# Nanobody substitutions at the surface of a peptidase A2 domain

The target is a peptidase A2 domain-containing protein from Entotheonella, and the sequence used may represent one domain of it. The site centers on the strand from I57 to L60, with neighboring strands and loops.

Target sequence: MQTFEIDPSQEIPLVTSRIYGPRGTRRVQLVFDTGAGKTQFHTPVLESIGYSATQAIQMLSMSGPAGPIQEGYSIMLQQIRVLGKTFAEVEVGVFDFDSLSEDGIDGLLGFDLIREFHLEMNGPRGELIVY

Starting nanobody: QVQLVESGGGVVQTGDSLMLSCTVSGHTGSISSMGWFRQTPRKQREFVAAILVRSDKTIYGNSVKGRFTVSRDNAKNMVYLRMNSLKPEDTAVYFCAVILASDGSNRGGFSPEYWGQGTQVTVSS

Computed backbone of the complex, before any changes:
């Protein structure tokens, strides 16, 4: 059992993670988002550690409620460490999240990874508990 | 019924050029992305090139960048792949694929649902 803090002063739940690429590693802030089917990152974040569009595996399009269509692609992320676990060779989405980037948000932690955890969210305590 | 029809495949020599075409019909929404994939019998389907329509951005797989060009004719709902400096390793079945704009919500992203039947490209030594 391991407990992680969710900052109660934030309007959205953020999780700190570490991603690994050809040119190094980077600490990232991700929205904990069970409504996102795929974990995904702002384009410059992945480019900063050596990924590029030439490694695209798939073209993707994304939409939210009432929002415009966003177009992107997927790549194979070498590793991500999140919530005490390490995942290797994870297919992740790459999109331009300019407005979220201005708030220090690097991407979304999606259900593709979240479903791999047995977890409890204690909102009043600001805690995400992983069993 | 959405239909994608590829044409332009064939047998060519190393160093030749070839242009593939794909016609998209029967769709009820706008096209979000259009692209090309290829597959050989011994490998998984490989991404080749795509156009991200709203941004008008093109992306290319590493093995084809600089040699292949993807383009579109929006008025005719067509996407093209011009393949220059062809090599034997470019031999494959080439598939056209599209993603349609949707009023649904998926923050994880949509991959292509609509695929052509494929057209064979064979590059001889």

Numbering is sequential along each chain and follows no antibody scheme. All structures and binding effects are computed, and none is measured. Each step is compared with the parent sequence, the best design up to that point.

## 1. Positions 33, 98 and 105

Changing S to N at position 33, V to L at position 98 and S to G at position 105 is predicted to diminish binding sharply. No reliable complex emerges. In the parent sequence, binder S33 rests against target M59, V98 grazes it, and S105 meets target G64 and P65. Two larger side chains may crowd the methionine.

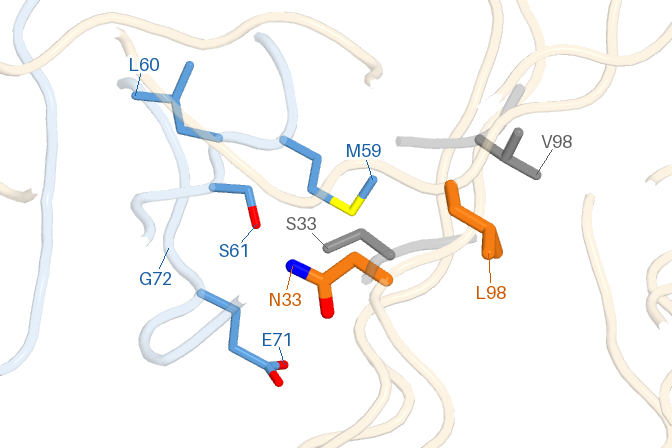
S to N at position 33 and V to L at position 98 near target M59, L60 and S61, with old side chains gray, new ones orange and target residues blue. Only one of the repeated predictions is pictured each time, with dashes for its possible hydrogen bonds; the text counts only contacts that most of the models share.

## 2. Positions 52, 99 and 111

With L to Y at position 52, I to K at position 99 and S to M at position 111, the nanobody is predicted to bind more tightly. In CDR2, Y52 keeps the leucine's contact with target E71 and adds a hydrogen bond to the G72 backbone, plausibly anchoring the loop. In CDR3, K99 trades packing against target L60 and S61 for hydrogen bonds to Q58 and the M59 backbone. Binder M111 only brushes target Q58. The pose also shifts, so credit cannot be divided. All three substitutions carry forward.

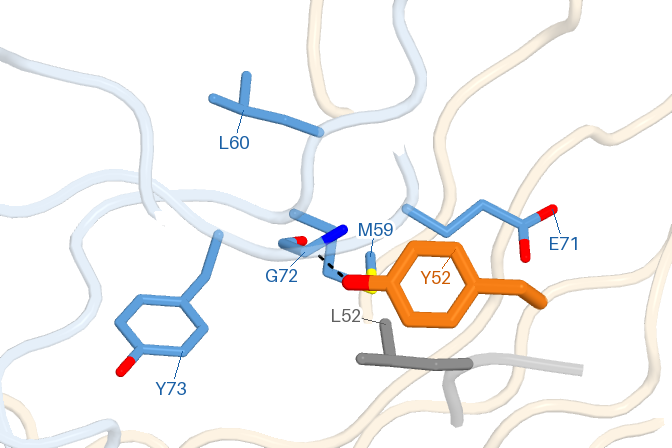
L to Y at position 52, with target M59, E71 and G72.

## 3. Positions 101 and 110

A to V at position 101 with F to W at position 110 is predicted to weaken binding greatly, leaving the pose uncertain. Binder F110 lies against target G37, K38 and M62 in the parent sequence, while A101 has no persistent contact. These contacts do not identify the cause.

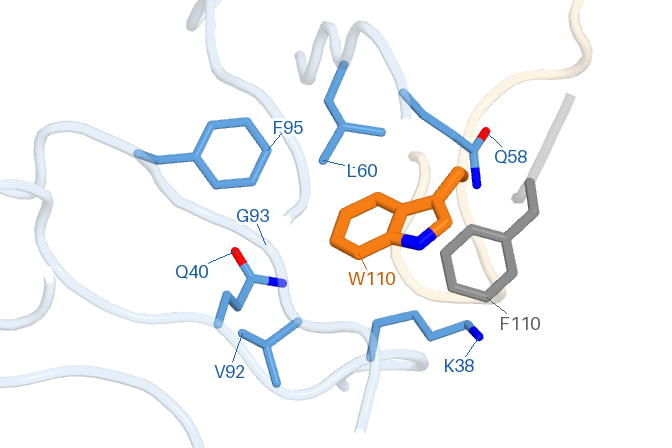
F to W at position 110, with target K38, L60, V92 and G93.

## 4. Positions 33 and 110

The variant with S to A at position 33 and F to W at position 110 is predicted to bind more weakly. Binder A33 still touches target M59. In a shifted pose, W110 keeps target K38 and exchanges G37 and M62 for L60, E91 and G93. The indole can evidently be accommodated, and the contacts leave the decline unexplained.

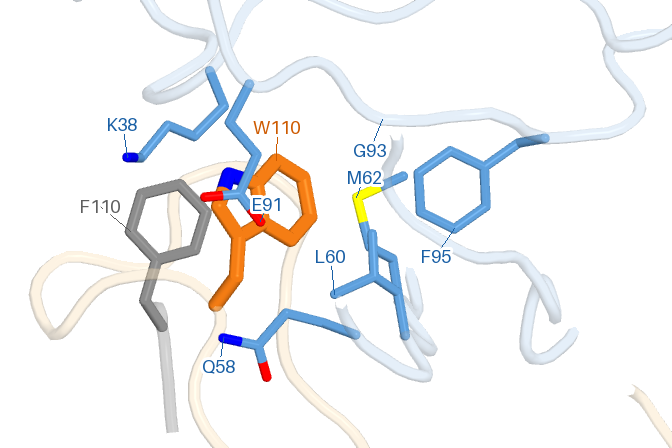
F to W at position 110, with target K38, L60, E91 and G93.

## 5. Positions 110 and 113

Pairing F to W at position 110 with E to L at position 113 is predicted to boost binding. The pose shifts, and W110 spreads across target K38, L60, S74, E91, V92 and G93, a broad patch that seems suited to a large ring. Binder L113 gives up the glutamate's hydrogen bond to the target M59 backbone but stays against Q58 and M59, possibly avoiding the cost of burying a charge. Framework F37 regains those same two target residues.

Both substitutions carry forward. Tryptophan also appears in two weaker variants, so any benefit from it depends on the accompanying changes.

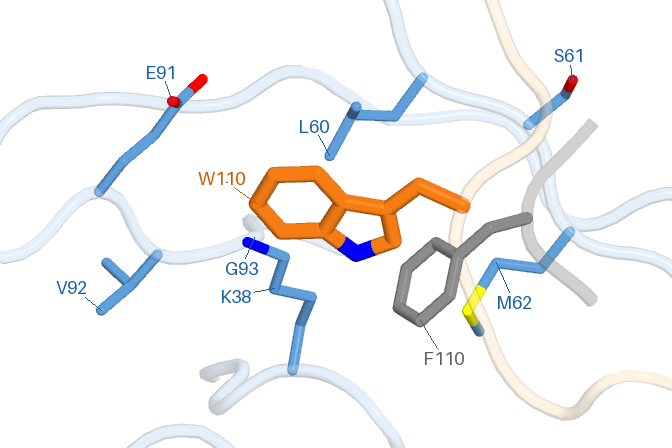
F to W at position 110, with the old binder laid onto the new pose beside target K38, L60, E91 and V92.

## 6. Positions 52 and 54

A large drop in binding is predicted for Y to T at position 52 with R to Y at position 54. The model finds no dependable placement. Threonine is probably too short to reproduce the tyrosine's contacts with target M59, E71 and G72. Replacing binder R54, which touches target P68 and bonds to E71 through its backbone, may also contribute.

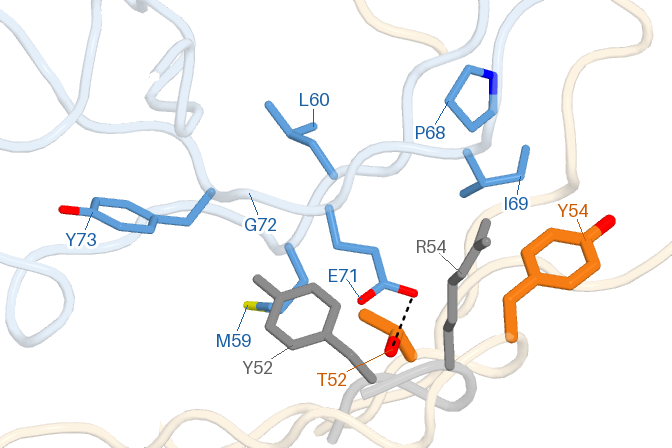
Y to T at position 52 and R to Y at position 54, with target P68, E71 and G72.

## 7. Positions 52 and 113

Y to R at position 52 plus L to F at position 113 is predicted to bind far more weakly, with no trustworthy pose. Arginine might complement target E71 in charge, but it lacks the tyrosine's ring. Phenylalanine may be too bulky where binder L113 meets target Q58 and M59.

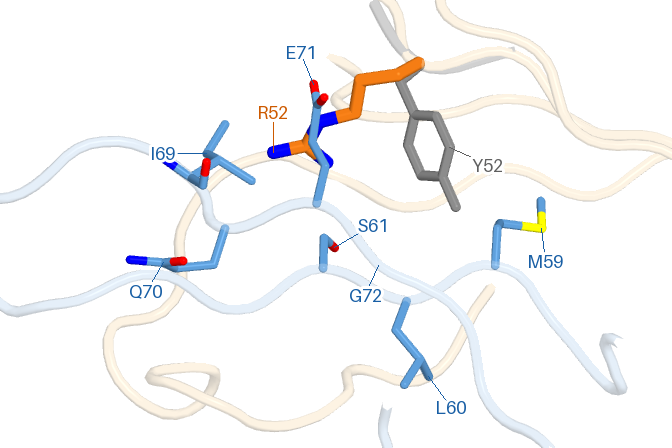
Y to R at position 52, with the variant laid onto the earlier pose beside target M59, E71 and G72.

## 8. Positions 55 and 109

Substituting S to L at position 55 and G to P at position 109 is predicted to diminish binding severely. The binding geometry is unresolved. Leucine cannot make the side-chain hydrogen bond from binder S55 to target E71. Binder G109 only skims target S61 and M62, but proline could restrict the CDR3 backbone just before W110.

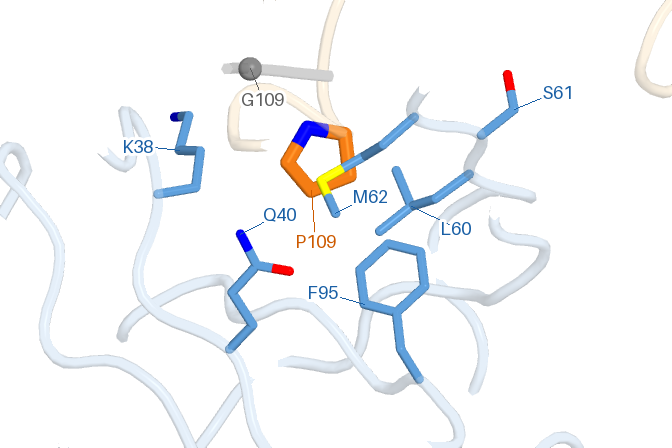
G to P at position 109, with the variant laid onto the earlier pose beside target L60, S61 and M62.

## 9. Positions 52 and 98

The combination of Y to R at position 52 and V to F at position 98 is predicted to bind much more weakly. No credible complex forms in the model. Binder V98 has only marginal contact with target M59, and a ring may not fit there. Arginine's poor showing with two different partners suggests that it is an unsuitable replacement for Y52.

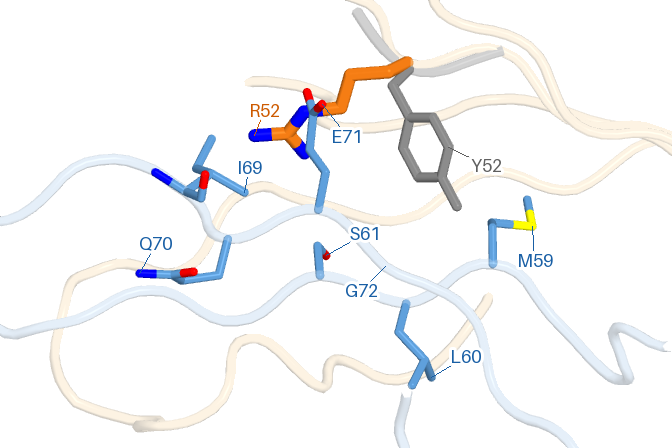
Y to R at position 52, with the variant laid onto the earlier pose near target Q70, E71 and G72.

## 10. Positions 99 and 109

K to L at position 99 together with G to Q at position 109 is predicted to boost binding. Leucine loses the lysine's hydrogen bonds to target Q58 and M59 and lies along M59, L60 and S61, as the original isoleucine does. An aliphatic side chain plausibly suits this largely nonpolar stretch. Binder Q109 makes only glancing contacts with target G37 and S61 to S63.

Elsewhere in CDR3, the L100 backbone gains a hydrogen bond to target S61, and S102 engages target M62 and S63. These gains may outweigh losses that include the bond from binder S32 to target S61. Both substitutions carry forward, with their separate effects unknown.

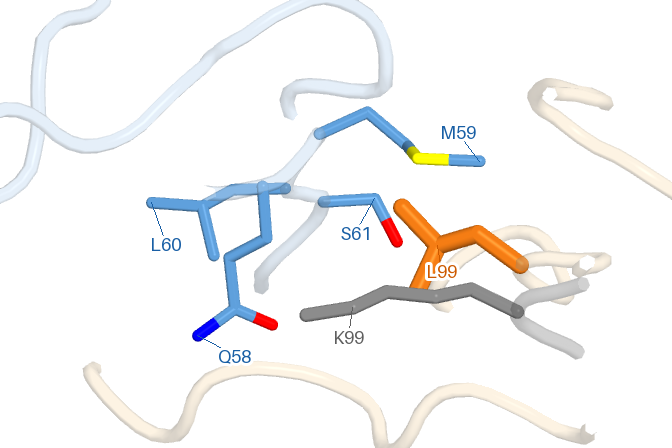
K to L at position 99, with target Q58, M59, L60 and S61.

## 11. Positions 52 and 108

With Y to S at position 52 and G to N at position 108, predicted binding falls steeply and the pose becomes unreliable. Serine probably cannot span the distance from which tyrosine contacts target E71 and G72. Binder G108 forms backbone hydrogen bonds with target G37 and S63, an arrangement that may leave no room for a side chain.

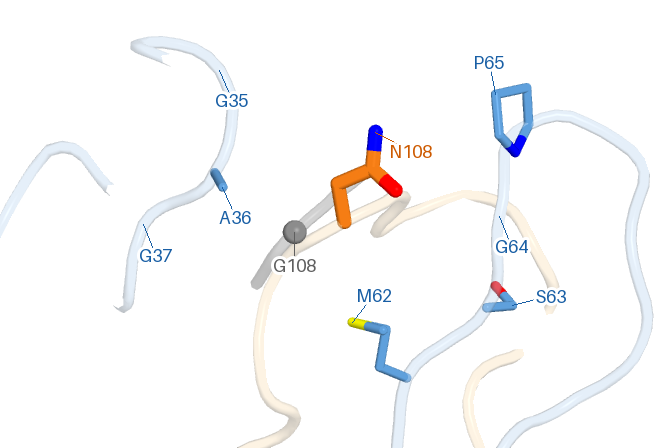
G to N at position 108, with target G37, M62 and S63.

## 12. Positions 33, 35 and 55

S to L at position 33, G to A at position 35 and S to T at position 55 are together predicted to diminish binding greatly. No well-defined complex results. Binder S33 and G35 both border target M59, so added bulk may crowd it. Threonine retains the hydroxyl that binder S55 offers target E71, although its methyl group could alter the geometry.

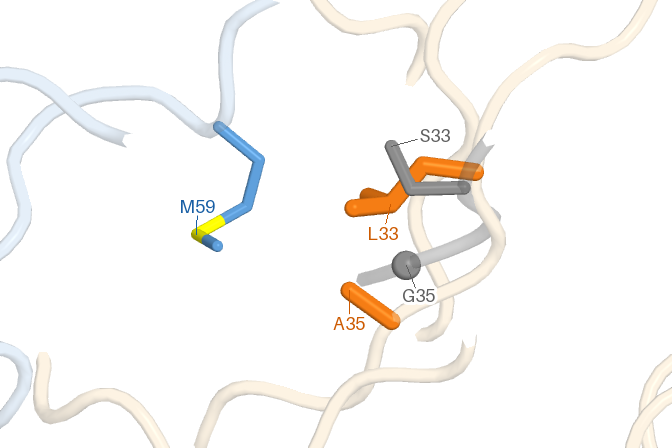
S to L at position 33 and G to A at position 35, with target M59.

## 13. Positions 50 and 105

The nanobody is predicted to bind far more weakly after A to P at position 50 and S to R at position 105. Its placement is uncertain. Binder A50 sits against target M59, and proline could distort the strand entering CDR2. Binder S105 has only slight contact with target S63, which says little about the arginine's effect.

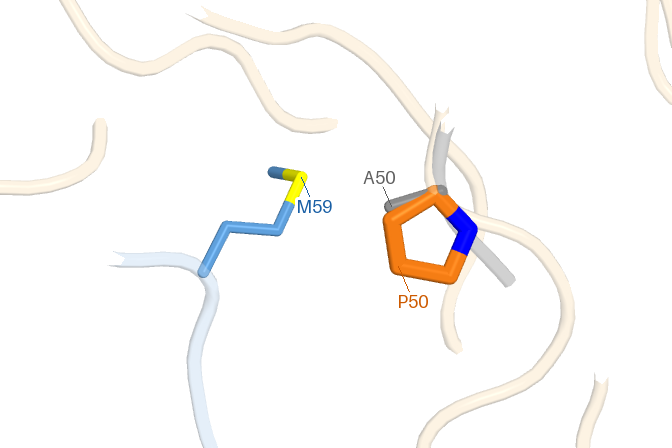
A to P at position 50, with target M59.

## 14. Positions 52, 102 and 113

Y to W at position 52, S to D at position 102 and L to D at position 113 are predicted to diminish binding sharply, with no dependable pose. Tryptophan lacks the tyrosine hydroxyl and may fit poorly by target E71 and G72. Aspartate at 102 could disturb the serine's hydrogen bonds with target S63 and Q70, while at 113 it brings a charge beside target M59.

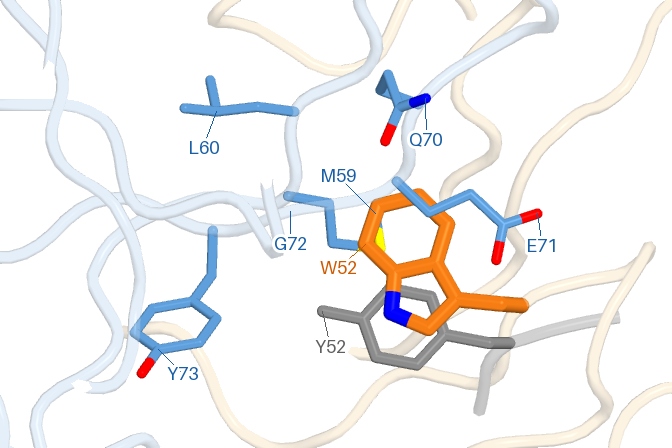
Y to W at position 52, with target M59, E71 and G72.

## 15. Positions 97 and 108

Much weaker binding is predicted for A to Y at position 97 with G to L at position 108. The model cannot place this variant reliably. Tyrosine adds considerable bulk where binder A97 just reaches target M59. As in step 11, replacing binder G108 may disrupt its backbone pairing with target G37 and S63.

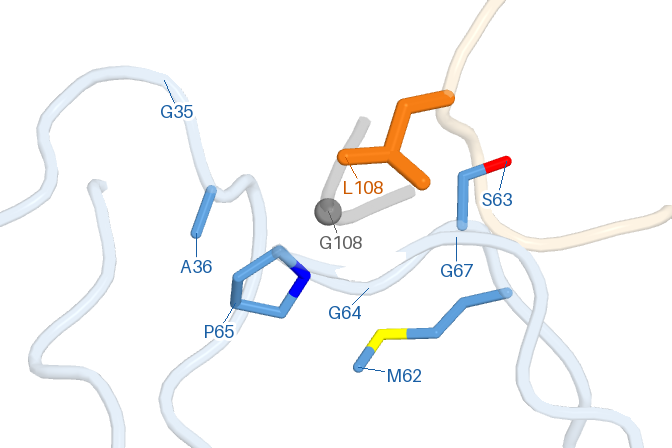
G to L at position 108, with the variant laid onto the earlier pose beside target G35, A36, M62 and S63.

## 16. Positions 55, 100 and 105

Introducing S to K at position 55, L to K at position 100 and S to K at position 105 is predicted to diminish binding greatly. Binder K55 still bonds to target E71 and adds a salt bridge to target D96. However, K100 loses the backbone hydrogen bond to target S61, and K105 has no lasting contact. Binder S33 and F37 leave target M59, and S102 loses its bond to the target S63 backbone. The salt bridge apparently cannot offset these central losses.

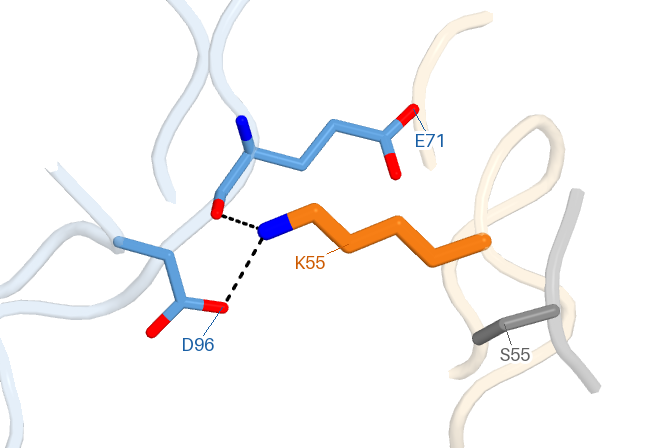
S to K at position 55, with target E71 and D96.

## Final design and target preferences

The best design comes from step 10 and is predicted to bind far more tightly than the starting nanobody, with a confidently modelled interface. It differs from the start by Y52, L99, Q109, W110, M111 and L113.

Final sequence: QVQLVESGGGVVQTGDSLMLSCTVSGHTGSISSMGWFRQTPRKQREFVAAIYVRSDKTIYGNSVKGRFTVSRDNAKNMVYLRMNSLKPEDTAVYFCAVLLASDGSNRGQWMPLYWGQGTQVTVSS

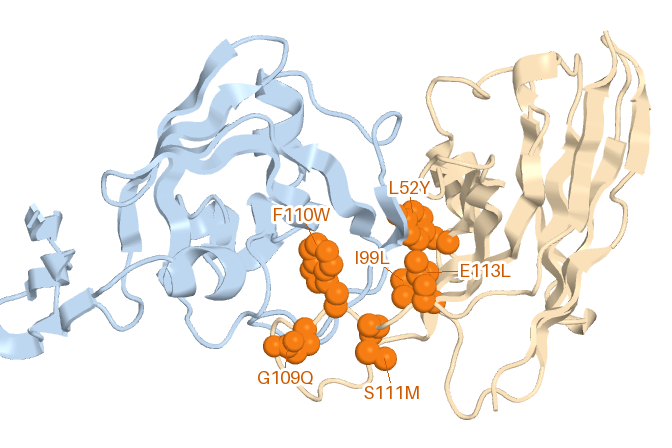
The whole final complex, with the target pale blue, the binder pale orange and side chains that differ from the start as orange spheres.

Every step combines substitutions, so preferences at single positions are inferences. The predictions favor enclosing target M59 with small residues at binder positions 33 and 50, phenylalanine at 37, and leucines at 99 and 113. In this setting they favor tryptophan at 110, covering target K38, L60, M62, S74 and E91 to G93. Framework F47, I59 and N62 extend the interface over target A53, T54, A56 and I57.

The favored polar anchors are binder Y52 at the target G72 backbone, S55 at target E71 and S102 at target S63. Backbone hydrogen bonds from binder L100, G104, G108 and M111 hold target S61, S63 and G37, with glycine preferred at 108. The predictions argue against replacing Y52 or G108, enlarging the small residues around target M59, placing proline at 50 or 109, and adding charges at the expense of central packing and backbone bonds.